The target is a lipocalin-like domain-containing protein from Lacinutrix.

Target sequence: MKHQIKIILLILSCVTLFNCSSDDDSSENINSDNDFIGEWLRTDSTDSIQYKIVFTKQVLESDTRKIGYIISSVTYSTGEATSSLGDFNWTINNDILTLDDVVTTFQFLSNGEILLLPGFSEFEFVKQ

Starting nanobody, numbered sequentially along the chain: QVQLQESGGGLVQAGGSLRLTCALSERTRNANAMGWFRQPPGKEREFVASLIRVGKTTHYTDSVKGRFTISRDNAENTLYLQMNSLKTEDTAVYYCAAGYWDADPRSGSYDYWGQGTQVTVSS

This is the structural model for those sequences.
């Protein structure tokens, strides 16, 4: 796939070129869980409908995997609002992020301000 | 273009069972939120069931709890609604829906919708 080829070429370029490794790779390959930690807003969100994903370092007593939250909120024209929150477990292994039983690659762009999760969402996420 | 396609509807006697199938496309196979809705004759479309993959939650409207089961086969990219102990009031056009997620999976604000399949329950 074009995305898969792009990732492979980026990795090869970083082995041979200093500049490539300093811009993108610091957040993609050697990164710990810390690069994910925080709140991310999905880019198709509007003032009235917001979709967020939150990664935390918190681990529940009965589970060794870290916990995160999917948060959705809707504000109606009446001024009323609803929200939902779902928790999930997450782990990373090299370039693979696992959210419960959903597996995705990931890529950080814009110095860690943008997160791509193509196996989970076709929309980008922006660090809040 | 059709991103969700329902099948498995038909005529069944009360007390019988049907299994509705919703084929997902390449665009909808990554959907995190999925649901079934129905439109009874002369009524507005109403929520039946939903499934959220991340967080592994399901929801059902009260009138179908214990009788209907929503499920997904990830290998076949197929969403199901198993309907048991059918009643005449279950007669409706059934729609599948898919989206990335929303604040209320019961609200009908999904990104993609099927064309619907008729279920008719006779007494």
């Amino acid at each position: 796939m074009k995305h898969q080829i792009k990732i492979i070429l980026l990795i090869l370029s970083c082995v041979t070129l200093f500049n490539c490794s300093s811009d993108d790779d610091s957040s993609e390959n050697i990164n710990s869980d810390n690069d994910f930690i925080g709140e991310w807003l999905r880019t198709d969100s509007t003032d009235s409908i917001q979709y967020k994903i939150v990664f935390t370092k918190q681990v529940l007593e009965s589970d060794t995997r870290k916990i995160g939250y999917i948060i959705s909120s809707v504000t109606y024209s009446t001024g009323e609002a609803t929200s939902s929150l779902g928790d999930f477990n997450w782990t990373i292994n090299n370039d693979i992020l696992t959210l419960d039983d959903v597996v995705t690659t990931f890529q950080f762009l814009s110095n860690g301000e943008i997160l791509l999760l193509p196996g989970f969402s076709e929309f980008e996420f922006v660090k809040q | 273009q059709v991103q969700l396609q329902e099948s498995g509807g038909g005529l069944v006697q009360a007390g019988g069972s049907l299994r509705l199938t919703c084929a997902l496309s390449e665009r909808t196979r990554n959907a995190n939120a999925m649901g079934w809705f129905r439109q009874p004759p002369g009524k507005e479309r109403e929520f039946v069931a939903s499934l959220i993959r991340v967080g592994k939650t399901t929801h059902y409207t009260d009138s179908v709890k214990g009788r209907f089961t929503i499920s997904r086969d990830n290998a076949e990219n197929t969403l199901y609604l198993q309907m048991n102990s059918l009643k005449t009031e279950d007669t409706a056009v059934y729609y599948c829906a898919a989206g990335y997620w929303d604040a209320d999976p019961r609200s009908g604000s999904y990104d993609y919708w099927g064309q619907g399949t008729q279920v008719t329950v006779s007494s």

All structures and binding outcomes here are computed predictions, not laboratory measurements.

## Step 1: CDR2 and CDR3

What does V54G+W101Y+A103Y do to the starting design, our first incumbent?

Prediction: Binding is reduced, and the variant has no reliable pose. In the incumbent, binder Val54 nestles among target Ile70, Phe88, Leu99, Val102 and Phe120, Trp101 hydrogen-bonds to target Ser72, and Ala103 lies against the same strand. Glycine probably leaves the hydrophobic patch unfilled, though any of these edits could be responsible.

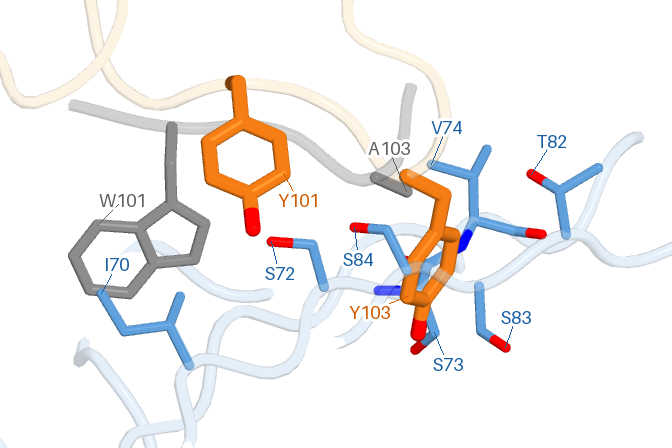
W101Y+A103Y overlaid on the incumbent's pose near target Ser72 and Val74, with old side chains gray, new ones orange and target residues blue. The close-ups each come from a single predicted structure, whose polar contacts are dashed; the text goes by what most predictions agree on, which may be fewer bonds.

## Step 2: Positions 55 and 100

How does G55A+Y100G fare?

Prediction: It comes out behind, with no dependable placement. Binder Gly55 had a backbone hydrogen bond to target Asp100, while Tyr100 lay along target Ser121 to Phe123. Alanine may crowd the CDR2 loop, or the missing ring may matter.

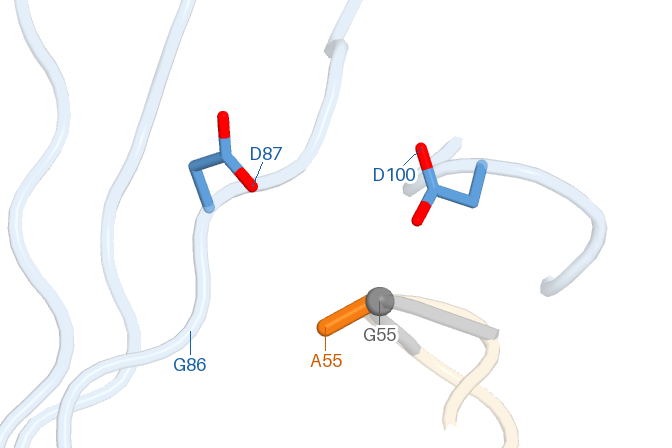
G55A near target Gly86, Asp87 and Asp100.

## Step 3: CDR1 and CDR2

What follows from N30Y+I52R?

Prediction: Binding is improved, making this the incumbent. Binder Tyr30 retains asparagine's hydrogen bond to the backbone of target Pro118 and spreads over Gly119 to Glu122, while Tyr100 leaves target Ser121. Arg52 hydrogen-bonds to target Ser84, where isoleucine had no lasting contact. Both broader loop coverage and the new polar link plausibly help.

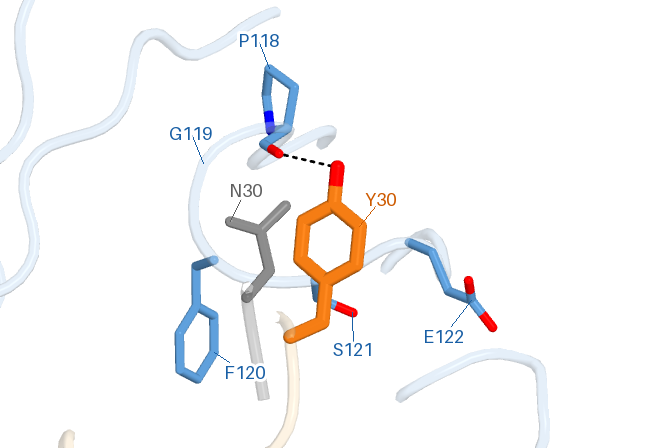
N30Y beside target Pro118 to Glu122.

## Step 4: Positions 30 and 102

Does Y30W+D102L change binding?

Prediction: The pair strongly destabilizes the complex, leaving its arrangement uncertain. Tryptophan may fit the target's Pro118 loop less well than binder Tyr30. Binder Asp102 bonded to target Ser72 through its backbone, which leucine could also do, so that bond alone explains little.

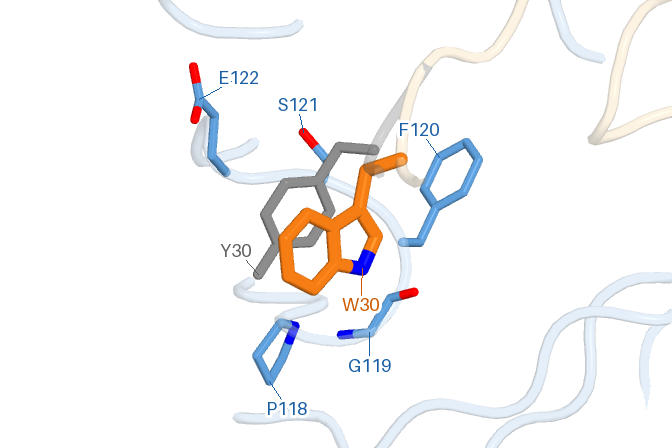
Y30W overlaid on the incumbent's pose beside target Pro118 to Glu122.

## Step 5: Positions 52 and 100

What about R52E+Y100W?

Prediction: Binding is greatly weakened, and no trustworthy pose emerges. Binder Arg52 hydrogen-bonded to target Ser84, and Tyr100 to target Glu122. Glutamate cannot donate as arginine does and may be repelled by this acidic target, while tryptophan lacks tyrosine's hydroxyl.

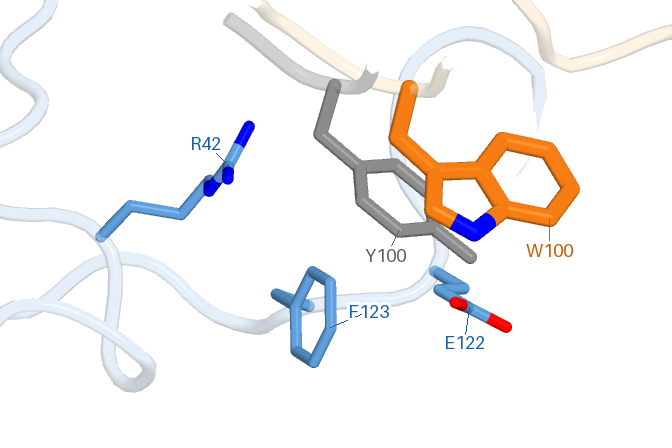
Y100W near target Arg42, Glu122 and Phe123.

## Step 6: Positions 56 and 99

How does K56R+G99D compare?

Prediction: It stabilizes the complex and becomes the incumbent. Binder Arg56 keeps lysine's salt bridge to target Asp101, and Asp99 makes no persistent contact. Nearby, binder Tyr100 gains a backbone hydrogen bond to target Arg42, and Trp101 trades contact with target Ile70 for Asp44 and Ser45. The benefit may come from CDR3 resettling.

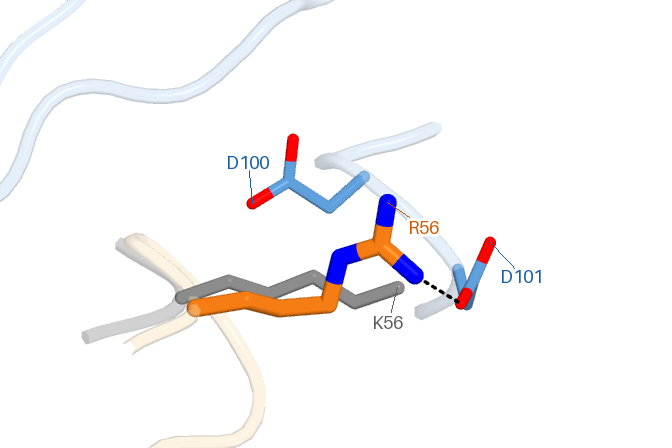
K56R beside target Asp100 and Asp101.

## Step 7: Across the CDRs

What is the effect of Y30H+V54Y+W101L?

Prediction: The combination is very harmful, and the binder cannot be placed reliably. Tyrosine may be too bulky for Val54's hydrophobic patch on the target. Histidine and leucine offer less surface than the rings that covered target Phe120 to Glu122 and Ile49 to Tyr51, respectively.

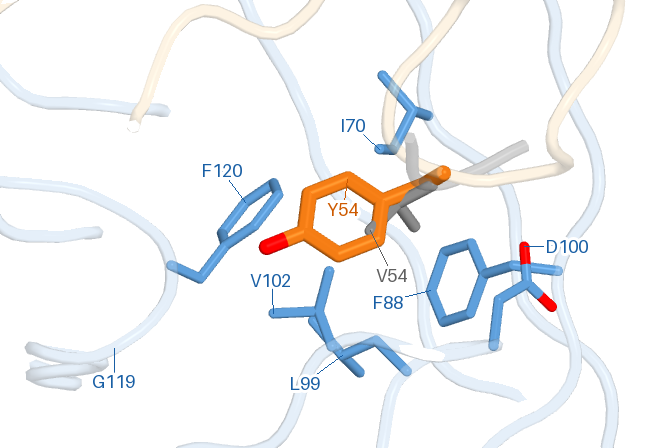
V54Y overlaid on the incumbent's pose among target Ile70, Phe88, Leu99, Val102 and Phe120.

## Step 8: Positions 53 and 109

Where does R53L+S109D land?

Prediction: It comes out far behind. Binder Leu53 keeps arginine's contact with target Val102 and adds Phe120, while position 109 stays clear of the target. These contacts do not explain the drop.

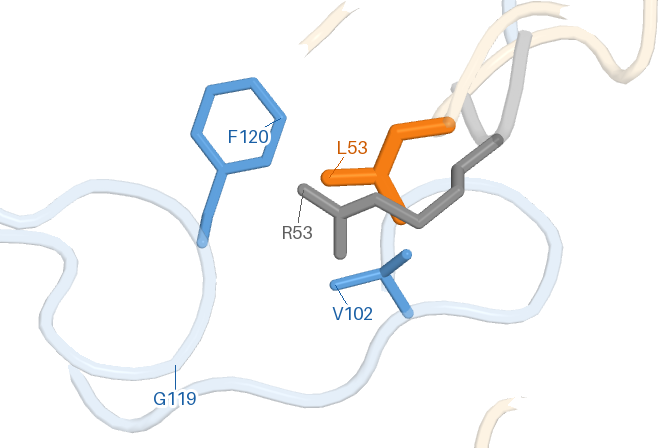
R53L near target Val102, Gly119 and Phe120.

## Step 9: Positions 34 and 109

And M34L+S109D?

Prediction: This pair weakens binding. Binder residue 34 has no stable target contact either way, and Asp109 only grazes target Tyr76. Binder Asn32 gains a hydrogen bond to target Tyr51, but Val54 loses target Leu99 and Val102. Loosening that hydrophobic fit may be the cost.

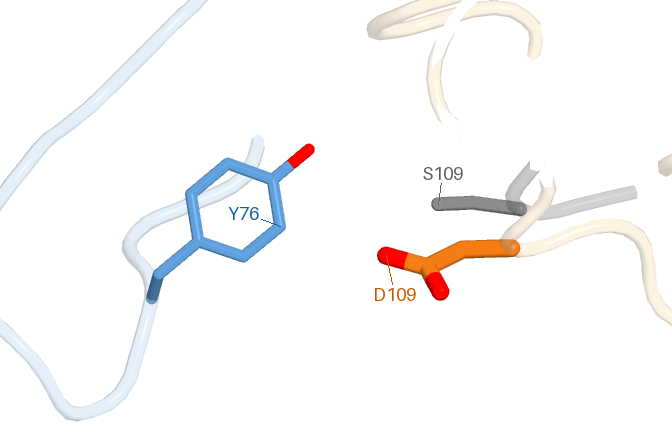
S109D near target Tyr76.

## Step 10: Positions 32, 53 and 103

What happens with N32F+R53Y+A103Q?

Prediction: Binding is sharply reduced, with no credible pose. Binder Asn32 brushed target Tyr51 and Phe120, Arg53 rested on target Val102, and Ala103 sat against target Ser72 and Ser73. Larger side chains at 32 and 103 may lack room.

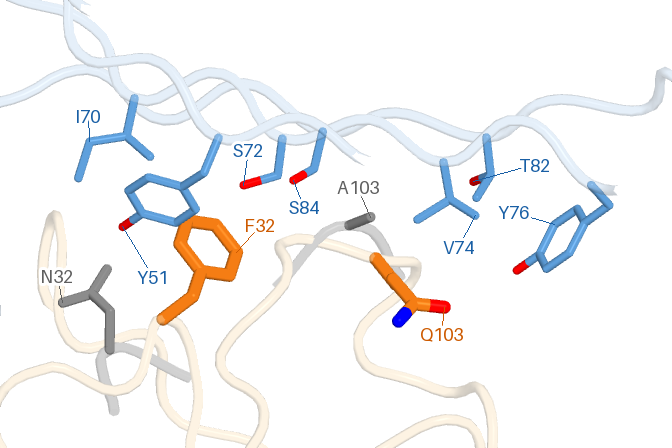
N32F+A103Q overlaid on the incumbent's pose near target Tyr51, Ser72 and Val74.

## Step 11: Positions 30 and 55

How does the complex respond to Y30F+G55I?

Prediction: It is heavily destabilized, and its geometry becomes uncertain. Phenylalanine removes the hydroxyl that may link binder Tyr30 to target Pro118. Isoleucine puts a branched side chain where binder Gly55 closely approached target Asp100.

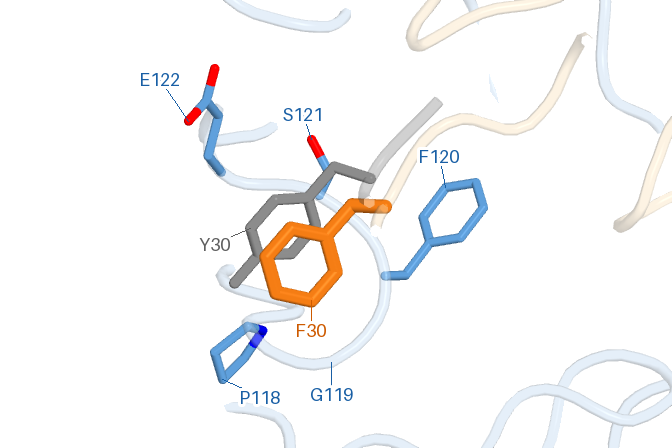
Y30F overlaid on the incumbent's pose beside target Pro118 to Glu122.

## Step 12: Positions 55 and 106

What does G55S+R106K do?

Prediction: It is very harmful, yielding no reliable pose. Binder Arg106 had no lasting target contact, and lysine preserves its charge. Suspicion therefore falls on serine, which may disturb the binder backbone's approach to target Asp100.

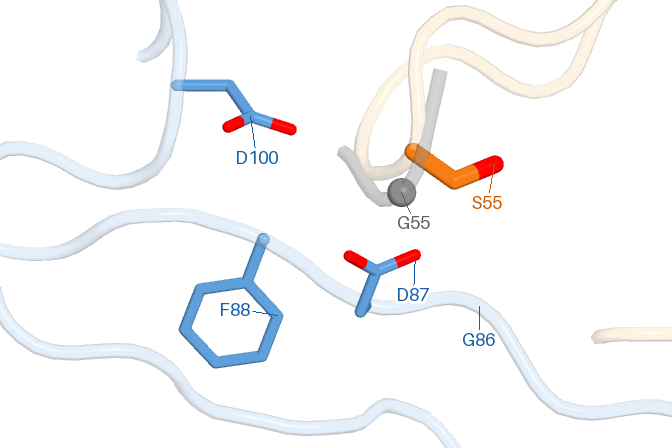
G55S overlaid on the incumbent's pose near target Gly86 to Phe88 and Asp100.

## Step 13: Positions 57 and 109

How does T57S+S109D fare?

Prediction: It strengthens binding and takes over as incumbent. Binder residue 57 stays off the target, and Asp109 again just brushes target Tyr76. Binder Asp102 gains a hydrogen bond to target Tyr51, while Arg52 loses its bond to target Ser84. The effect looks indirect, and because S109D also appears in steps 8 and 9, context evidently matters.

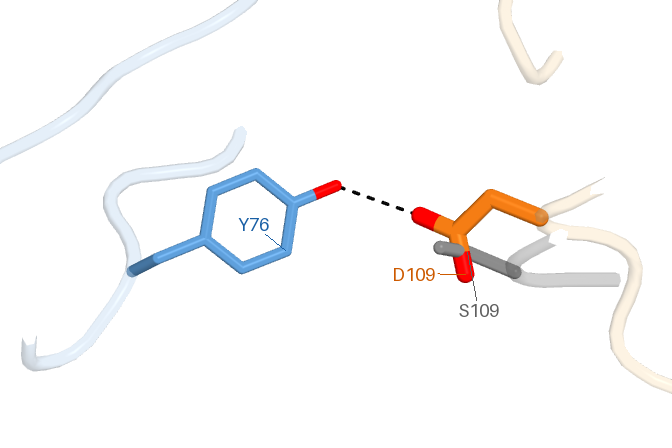
S109D with target Tyr76.

## Step 14: Within CDR2

What comes of R53N+G55P?

Prediction: The variant falls far behind. Binder Asn53 still touches target Val102 but lacks arginine's hydrogen bond to the Phe120 backbone. Pro55, which has no backbone NH, meets target Ile70, Gly86 and Asp87 and gives up the bond to Asp100. Binder Asp102 also loses target Tyr51. The new packing apparently cannot repay these losses.

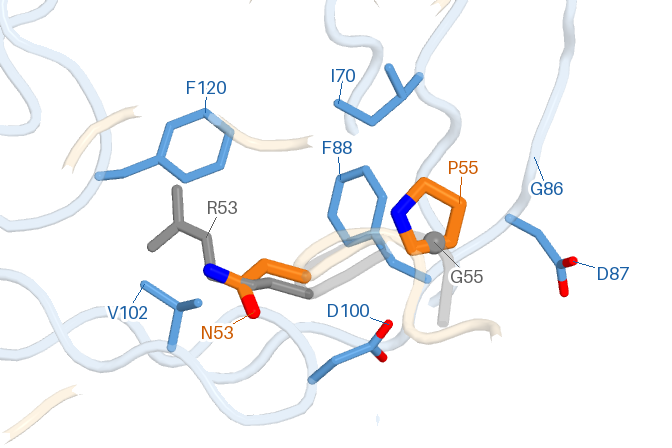
R53N+G55P near target Ile70, Asp87, Asp100, Val102 and Phe120.

## Step 15: Positions 53, 100 and 108

What does R53L+Y100G+G108D bring?

Prediction: Binding is improved, giving a new incumbent. Binder Leu53 leaves target Val102 and Phe120 and merely skims Asp100. Gly100 gives up tyrosine's contacts with target Arg42, Glu122 and Phe123, and position 108 remains out of contact.

The pose shifts: binder Tyr30 loses its bond to target Pro118, but Ala31 settles against target Val102 and Phe120, forming a backbone-to-backbone hydrogen bond with the latter. Trimming bulky side chains may allow this approach. Y100G's presence here also points to G55A as the likelier problem in step 2.

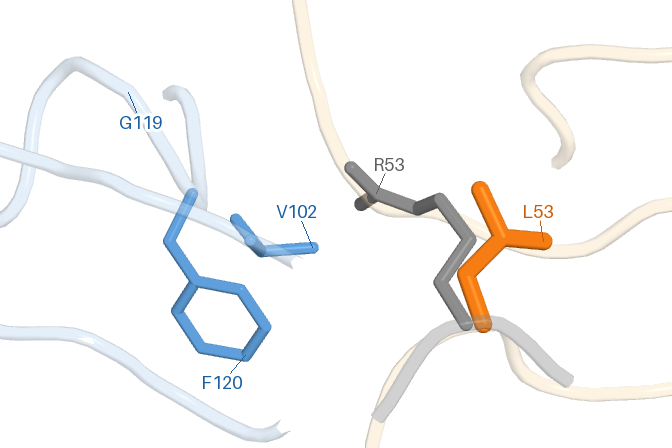
R53L with target Val102, Gly119 and Phe120.

## Step 16: Positions 30, 52 and 55

How does Y30A+R52S+G55N compare?

Prediction: Binding is much weaker, with no dependable pose. Alanine removes the binder ring lying on target Phe120 to Glu122. Serine probably cannot match Arg52's reach to target Ile70, Ser72 and Ser84, and asparagine may disrupt Gly55's bond to target Asp100.

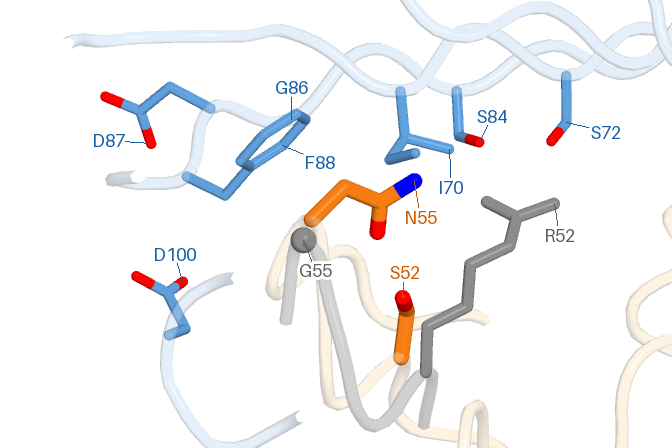
R52S+G55N overlaid on the incumbent's pose near target Ile70, Ser72, Ser84 and Asp100.

## What this target wants

The best design comes from step 15 and carries N30Y+I52R+R53L+K56R+T57S+G99D+Y100G+G108D+S109D. It comes out far ahead of the start in the prediction, with a confidently modelled interface.

Final sequence: QVQLQESGGGLVQAGGSLRLTCALSERTRYANAMGWFRQPPGKEREFVASLRLVGRSTHYTDSVKGRFTISRDNAENTLYLQMNSLKTEDTAVYYCAADGWDADPRSDDYDYWGQGTQVTVSS

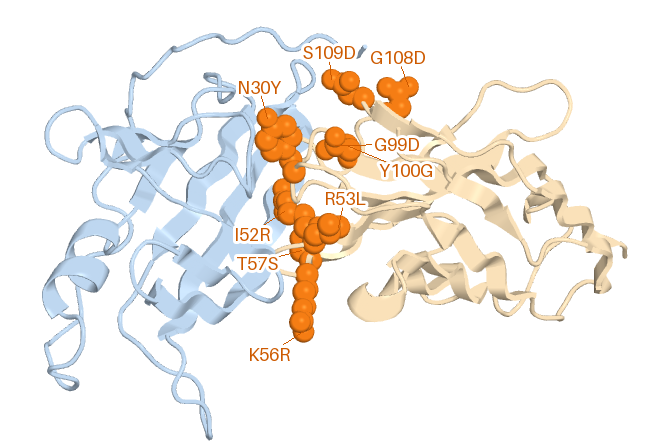
The final complex, with the target pale blue, the binder pale orange and side chains that differ from the start as orange spheres.

Because edits always came in groups, preferences at single positions are inferences. The predictions favor a compact hydrophobic side chain at binder position 54, among target Ile70, Phe88, Leu99, Val102 and Phe120. Beside it they favor Gly55, bonding through its backbone to target Asp100. In CDR1 they favor Tyr30 along target Phe120 to Glu122, with small Ala31 close against Phe120. In CDR3, Trp101 supplies a large ring for target Ile49 and Phe123 and a hydrogen bond to Asp44.

Around this core, the predictions favor complementary polar groups. Binder Arg52 hydrogen-bonds to target Ser72 and Ser84, Arg56 and framework Arg72 form salt bridges with target Asp100 and Asp101 respectively, and binder Asp102 pairs with target Arg42.

They argue against any side chain at 55, since every variant with one comes out behind. More tentatively, they discourage replacing Tyr30, Arg52, Val54 or Trp101, or enlarging Ala103. Positions 53, 100 and 109 are best judged together with their accompanying edits.